Substitutions in a minibinder designed against a Rhodococcus sigma factor

The starting design was a 73-residue minibinder of four helices, the first three of which lay against a largely helical surface of a Rhodococcus sigma factor. All structures and outcomes described here were computed by a predictive model, not measured, and real binding may differ.

Target sequence, possibly a single domain of the protein: MVKADPDDHLVAVLCSVFSGSRAAFAEFYDRTSPWVCDLLMQMFGDQRVSDELARSVYREVWACAPEYKTENGSPTAWVIMIAHRRAIEKIRSPPSARGFMVLSGGLRIG

Starting binder sequence: SNYSPEDLALVLEYLMGAGVGAEAIAEFARHFEQYPPELQERIARFLRRLLRAAMGDEALEEAEAIRRRRRRQ

Co-folded model of the target and the binder:
């Protein structure tokens, strides 16, 4: 008999997240965030940007766990695809264009 | 295009092996092809680590050996 791979466990974890389990959400975060953070660091090379994006990724995981389907891929692939999409949105939508246009001379990092 | 065929093949192999649907794979590939070669290489190296974690080292080595034989044809 062939045992299910590790991502089969993560499917069950996501189902528990869908039911509102904070413990399951913490486990999903612990299991997948090293990969998510690594991808974001490869793309941006900036810990603060990567942490900000990671928080938005897992906010979406919490809100969208009911929409996960096996056709989205394994749970790990699913969250990696979310991270990649949010990374693309970050590249195309700089904060100054969206958050502080009224105060264009405000925050400068440089 | 300035992308590396080997790097794109790795992207496709991970996503397909993970069960990601064809439209999502195509969308990822479109963005990947636009990245600078250095970023493509970093993402491919990242995906190789994910693939190794999912498949095990022996399965990954076997898949690479098959690809090497095909290139000689």
């Amino acid at each position: 008999m062939v045992k299910a791979d590790p991502d089969d466990h993560l499917v069950a974890v996501l189902c528990s997240v869908f039911s509102g389990s904070r413990a399951a959400f913490a486990e999903f975060y612990d299991r997948t965030s090293p990969w998510v953070c690594d991808l974001l660091m490869q793309m941006f090379g900036d810990q603060r940007v990567s942490d900000e994006l990671a928080r938005s990724v897992y906010r979406e995981v919490w809100a969208c766990a009911p929409e996960y389907k096996t056709e989205n891929g394994s749970p790990t692939a699913w969250v990696i695809m979310i991270a990649h999409r949010r990374a693309i949105e970050k590249i195309r939508s700089p904060p100054s264009a969206r958050g502080f246009m009224v105060l264009s001379g405000g925050l400068r990092i440089g | 295009s300035n992308y590396s065929p080997e790097d794109l093949a790795l992207v496709l192999e991970y996503l397909m092996g993970a069960g990601v649907g064809a439209e999502a794979i195509a969308e990822f590939a479109r963005h990947f092809e636009q990245y600078p070669p250095e970023l493509q290489e970093r993402i491919a190296r990242f995906l190789r680590r994910l693939l190794r974690a999912a498949m095990g080292d022996e399965a990954l080595e076997e898949a690479e050996a098959i690809r090497r034989r095909r290139r000689r044809q």

In binder helix 1, Y14 rested on target A77, and A18 formed a backbone-to-backbone hydrogen bond with target S74. In helix 2, F28 lay against target M81 and H84, and H31 against target H84 and I88. Y35, in the following loop, contacted target M43 and I88 and hydrogen-bonded to target H84.

Along binder helix 3, L39 met target M43, while R42 lay against target Q42 and hydrogen-bonded to its backbone. F46 sat among target W35, D38, L39 and I80. Binder R49, L50 and A53 gathered around target W35, with R49 also forming a salt bridge to target D38. Each mutant was made from the running best, initially this design, and all substitutions were in the binder.

The mutant carrying Y35L was predicted to bind less well than the running best. Leucine in this loop kept the contact with target I88 but lost the packing against target M43 and the hydrogen bond to target H84. Binder H31 also left target H84. New contacts, from binder Q34 to target R92 and from binder L50 to target T76, apparently did not make up for the reach and hydroxyl group of tyrosine.

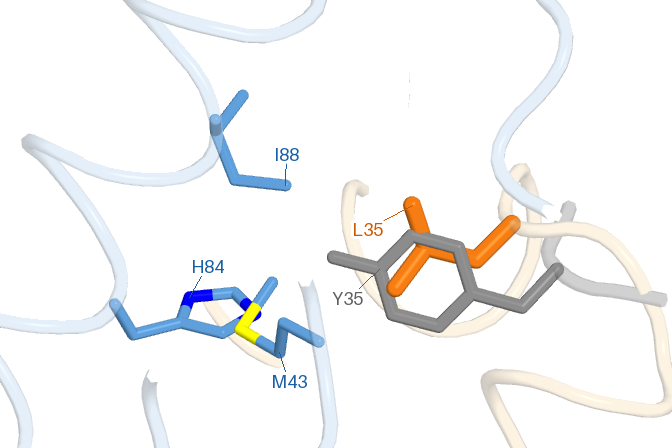
Y35L is shown with the old side chain in gray, the new one in orange, and target M43, H84 and I88 in blue. Throughout, dashed lines are the polar contacts of just the one model drawn; a bond that most other predictions lack is treated as absent in the text.

As far as predicted binding went, L50V was strongly detrimental. Valine in helix 3 still touched target W35, but the binder shifted. Its L15 and V20 met target M81, its H31 exchanged target H84 for R92, and its L39 parted from target M43. The shorter, beta-branched side chain may have been unable to hold the helix in its original position.

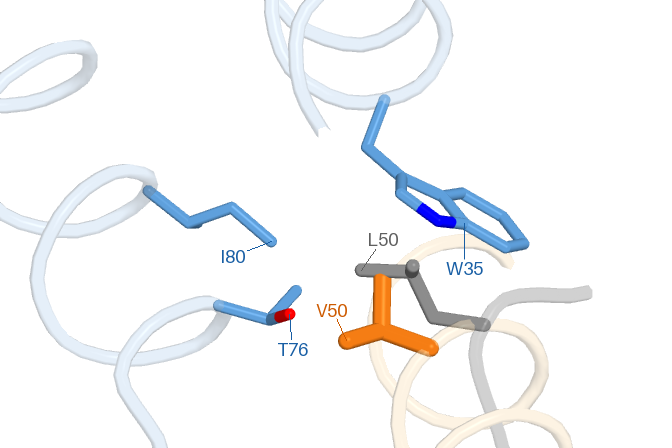
L50V is shown with target W35, T76 and I80.

It seemed that Y3E, when placed in the running best, was favorable to modelled binding. Neither residue at this site early in helix 1 made a lasting contact with the target, although binder L39 gained packing against target L107. Any benefit was presumably indirect, and the contacts did not reveal how it arose. Y3E was carried forward.

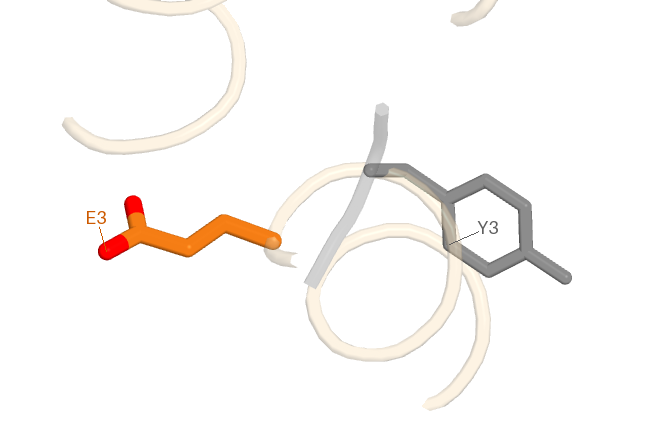
Y3E is shown with the old binder laid onto the new pose and no target residue near enough to draw.

Q34E+A54E was assessed next, and the predicted verdict was a gain. Position 34, in helix 2, had no stable target contact before or after. In helix 3, E54 reached target T76, which alanine had not, packing against it and forming a hydrogen bond, although it also came near the like charge of target D7. The new contact may have outweighed that repulsion, but neither substitution was tested alone. Both were kept.

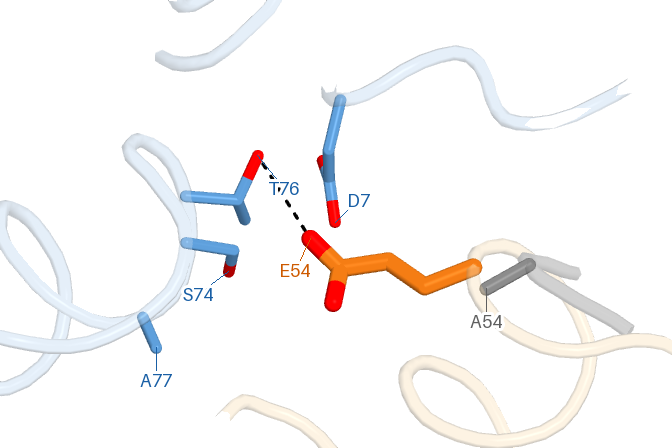
A54E is shown with target D7, S74, T76 and A77.

Following F28Y, the complex showed greatly impaired binding in the model. Tyrosine in helix 2 lay against target M81 and H84 just as phenylalanine had, so the contacts did not explain the loss. One possibility is that the added hydroxyl was crowded, or buried without a partner.

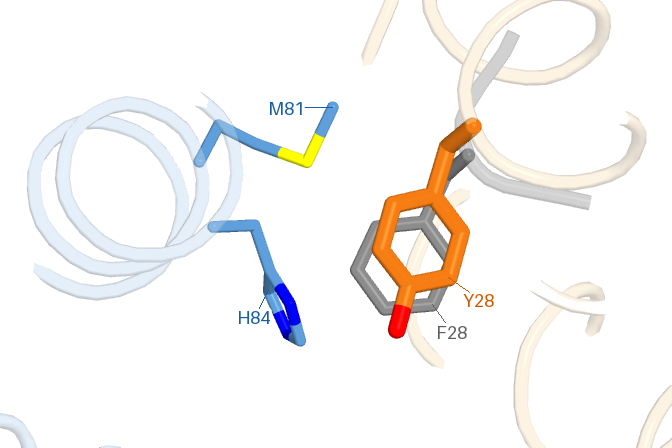
F28Y is shown with target M81 and H84.

The binder carrying L15Y+A24G fell far short of the running best in predicted binding. L15 in helix 1 and A24 in helix 2 had each grazed target M81, and neither replacement held a target contact. Binder Y14 lost target A77, A18 lost its backbone bond to target S74, and L50 lost a contact it had by then acquired with target T76. A bulkier ring or a helix-weakening glycine could each have unsettled this side of the binder.

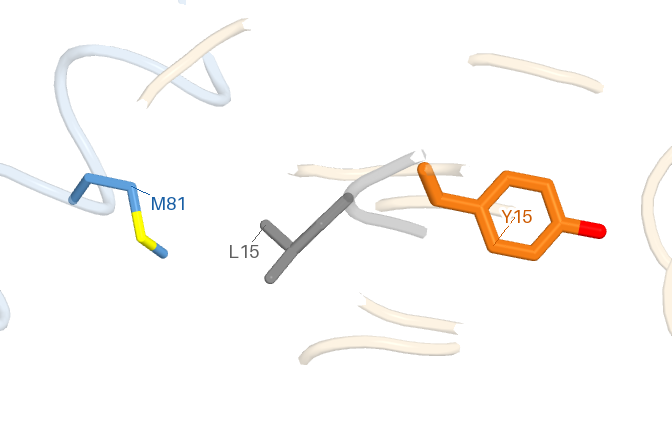
L15Y is shown with target M81.

For computed binding to the target, R70V was beneficial. This position in helix 4 made no persistent contact with the target as either arginine or valine, so the interface offered no explanation. R70V joined Y3E, Q34E and A54E in the running best.

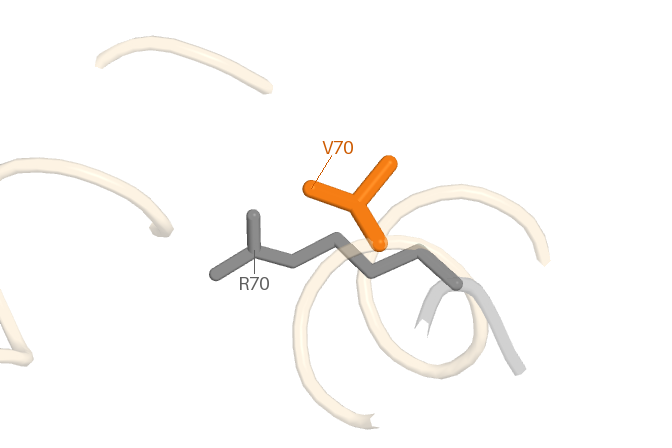
R70V is shown with the old binder superposed on the new pose and no target residue within drawing range.

Placed in the running best, Y14E+E38V appeared highly unfavorable to predicted binding. Glutamate in helix 1 gave up the tyrosine's packing against target A77, while position 38 in helix 3 remained without a stable contact. The binder shifted, losing the bond from A18 to target S74 and the contact of L50 with target T76, as its P36 met target L107. Removal of the ring was a plausible cause, though E38V may have contributed.

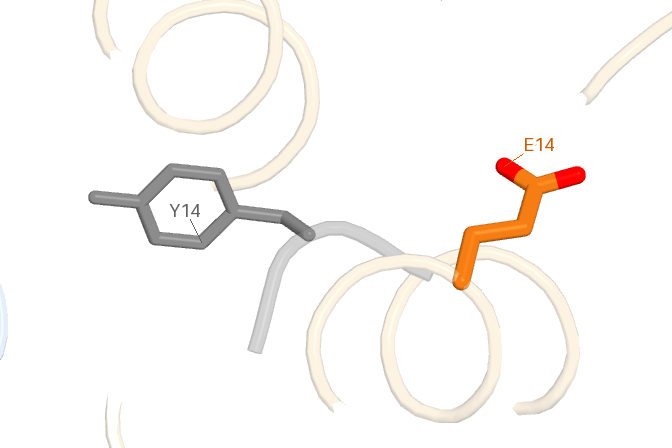
Y14E is shown with the old binder laid onto the new pose and no target residue close enough to include.

For G17F+F46V, the computed verdict was a loss. Position 17 in helix 1 did not engage the target with either residue. In helix 3, V46 retained target D38 and L39 but no longer reached target W35 or I80. Binder I43 gained contact with target L39, and E54 lost the hydrogen bond that it made to target S74 in the running best. Valine probably underfilled the largely nonpolar site of the phenyl ring, although its effect was not isolated.

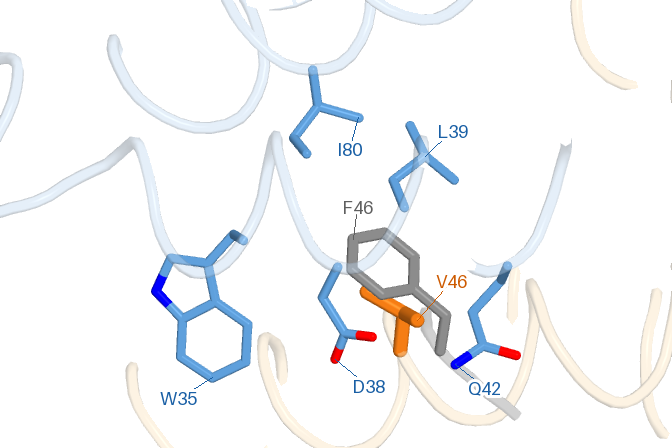
F46V is shown with target W35, D38, L39, Q42 and I80.

After Y14W, the complex showed much weaker predicted binding. Tryptophan rested on target A77 as tyrosine had, leaving no change in contacts to account for the result. Taken with the earlier glutamate mutant, this suggested that the site suited the particular size or hydroxyl of tyrosine, and that an aromatic ring alone was not enough.

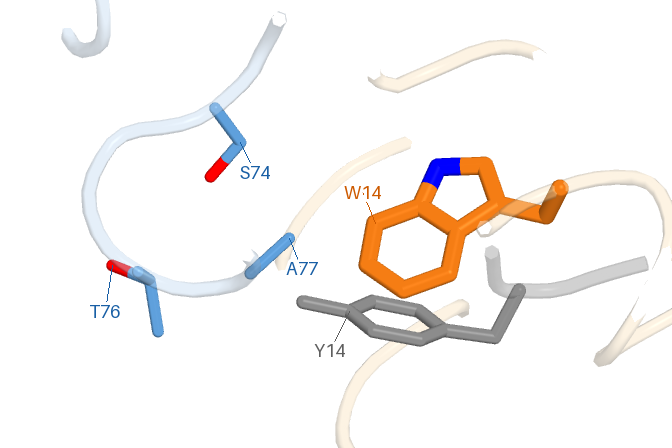
Y14W is shown with target S74, T76 and A77.

The H31G mutant was predicted to underperform the running best by a wide margin. Histidine in helix 2 had been lying against target I88, and glycine left nothing in its place. Binder Y35 gained packing against target H84, and E54 moved its hydrogen bond from target S74 to T76. Both the missing side chain and the flexibility of glycine within a helix may have mattered.

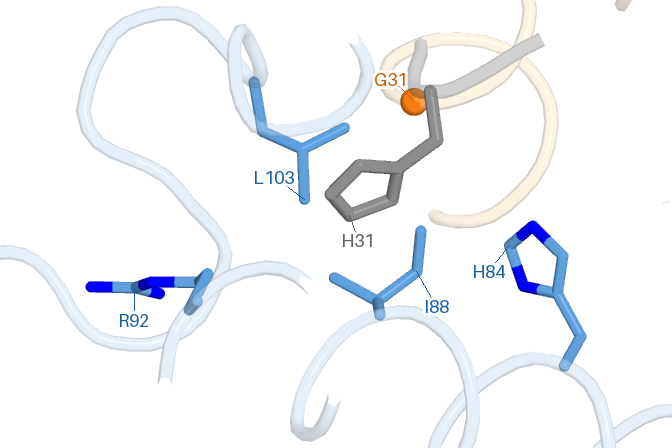
H31G is shown with target H84, I88, R92 and L103.

As far as modelled binding was concerned, M55F was neutral. Methionine at this helix 3 position had no lasting target contact, and phenylalanine only brushed target K3 and D7. A nonpolar ring would be expected to gain little from glancing contact with charged residues. The substitution was not kept.

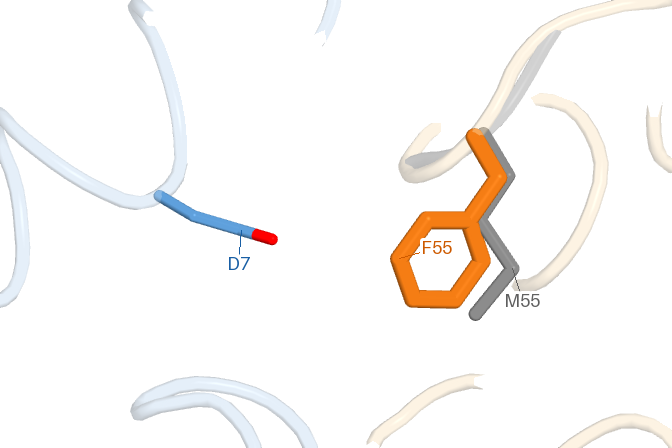
M55F is shown with target D7.

F46V+L60V, introduced into the running best, seemed unfavorable to computed binding. V46 held only target D38, losing target W35, L39 and I80, while position 60 in helix 4 made no steady contact in either form. Binder I43 again met target L39, and E54 switched from target S74 to T76. A second loss with a different accompanying substitution strengthened the inference that position 46 needed its large ring.

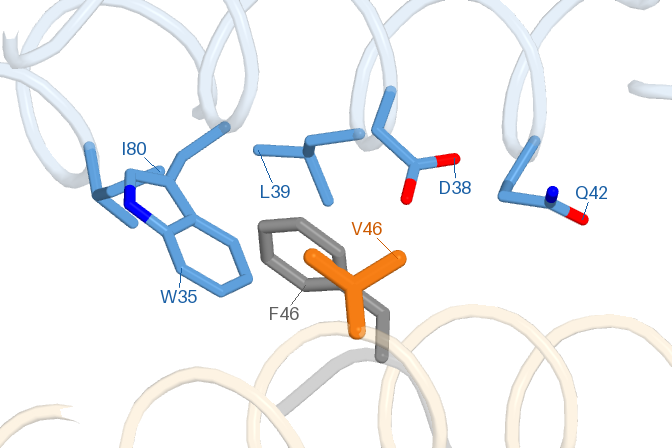
F46V is shown among target W35, D38, L39, Q42 and I80.

E33L was evaluated, and the prediction was a loss in binding. Neither side chain at this helix 2 position engaged the target, so the contacts gave no reason. Replacing a charged, possibly exposed residue with a hydrophobic one may have affected the binder itself.

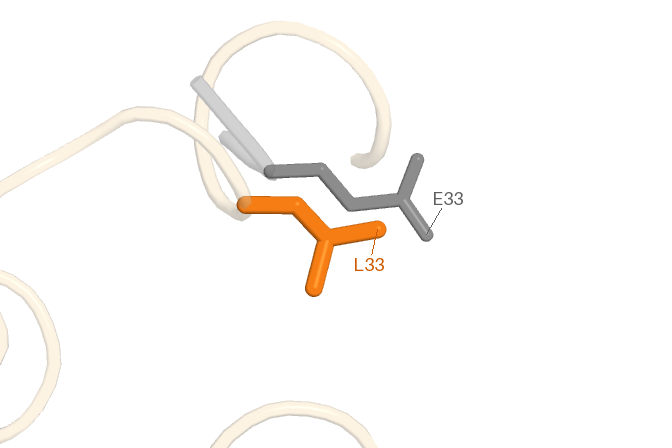
E33L is shown with no target residue near enough to draw.

Following A24N, predicted binding was essentially unchanged. Alanine in helix 2 had made only a faint contact with target M81, and asparagine added similarly faint ones with target E71 and N72. This position thus appeared to tolerate a somewhat larger polar residue without profiting from it, and alanine was retained.

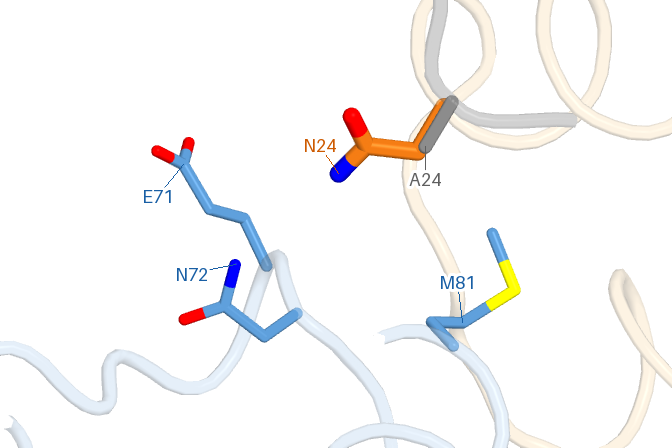
A24N is shown with target E71, N72 and M81.

The binder carrying S4Q roughly matched the running best in modelled binding. One polar residue replaced another at the start of helix 1, and neither made a stable contact with the target. Serine stayed in place.

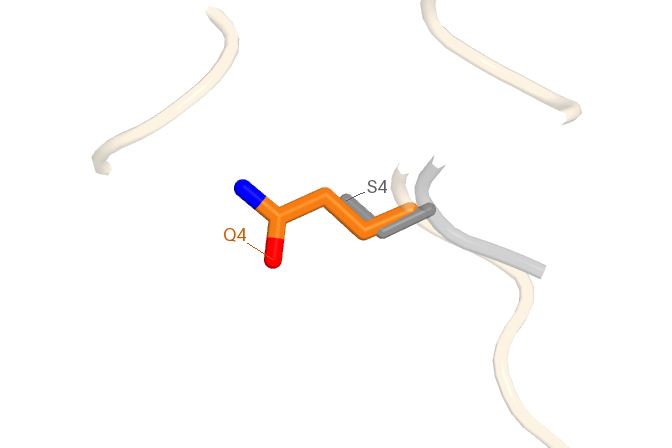
S4Q is shown with no target residue within drawing range.

In terms of expected binding, L50A was highly detrimental. Leucine had spanned target W35 and T76, whereas alanine touched only W35, and binder L39 again separated from target M43. Since valine had also fared badly and lost that same contact, the length of leucine probably helped to seat helix 3 as a whole.

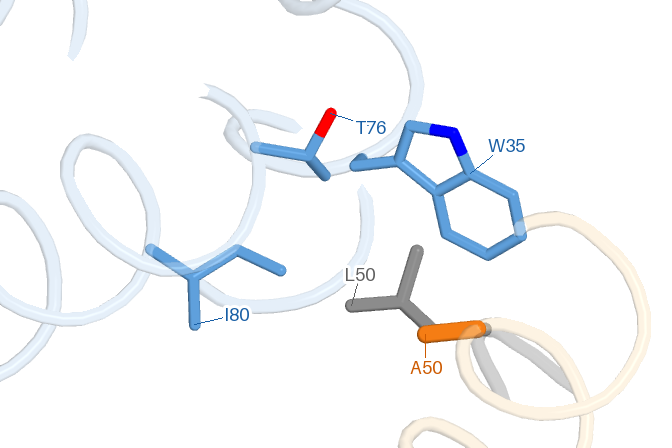
L50A is shown with target W35, T76 and I80.

When placed in the running best, R49H appeared unfavorable to predicted binding. Histidine in helix 3 preserved the packing against target W35 but lost the salt bridge to target D38. Being shorter and mostly uncharged at neutral pH, it was probably a poor substitute for arginine opposite this carboxylate.

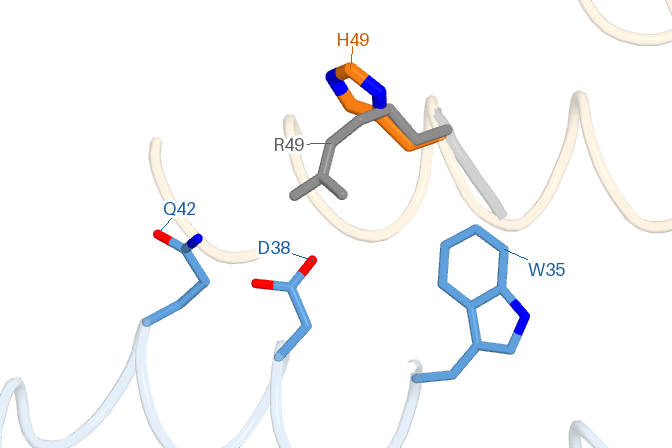
R49H is shown with target W35, D38 and Q42.

The best design overall carried Y3E+Q34E+A54E+R70V. It was predicted to bind far better than the starting design, and its interface was modelled with confidence.

Final binder sequence: SNESPEDLALVLEYLMGAGVGAEAIAEFARHFEEYPPELQERIARFLRRLLRAEMGDEALEEAEAIRRRVRRQ

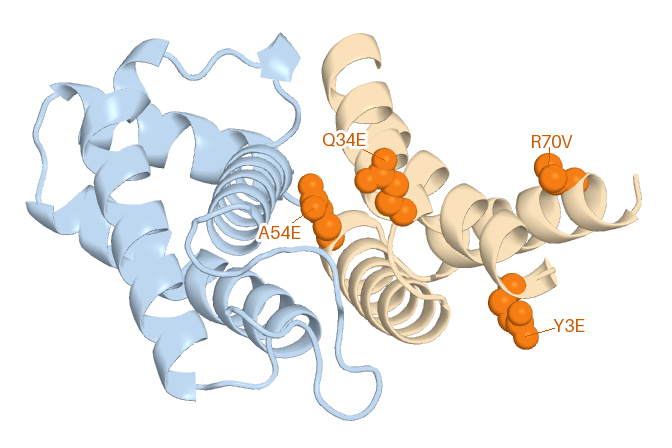
The whole final complex is shown with the target in pale blue, the binder in pale orange, and side chains that differ from the start as orange spheres.

Against this target, the predictions favored keeping a largely hydrophobic interface supported by polar anchors. On binder helix 3, this meant a large ring at position 46 against target W35, L39 and I80, a full-length leucine at 50 across target W35 and T76, and a long, positive arginine at 49 paired with target D38. Elsewhere they favored tyrosine at 14 on target A77, phenylalanine at 28 on target M81 and H84, histidine at 31 on target I88, and tyrosine at 35, which combined packing on target M43, I88 and M101 with a hydrogen bond to target H84. Backbone bonds from binder A18 and G19 to target S74 and G73, respectively, also formed part of the final interface, as did binder P36, L39, R42, I43 and A53, but none of these positions was varied.

The predictions disfavored shortening the main contact side chains, enlarging the rings at 14 or 28, and replacing E33 with leucine. Gains came instead at positions that initially had no stable target contact: glutamate at 3, valine at 70, and the paired glutamates at 34 and 54. Of these, only E54 reached the target, ending with a hydrogen bond to target S74 despite lying near target D7.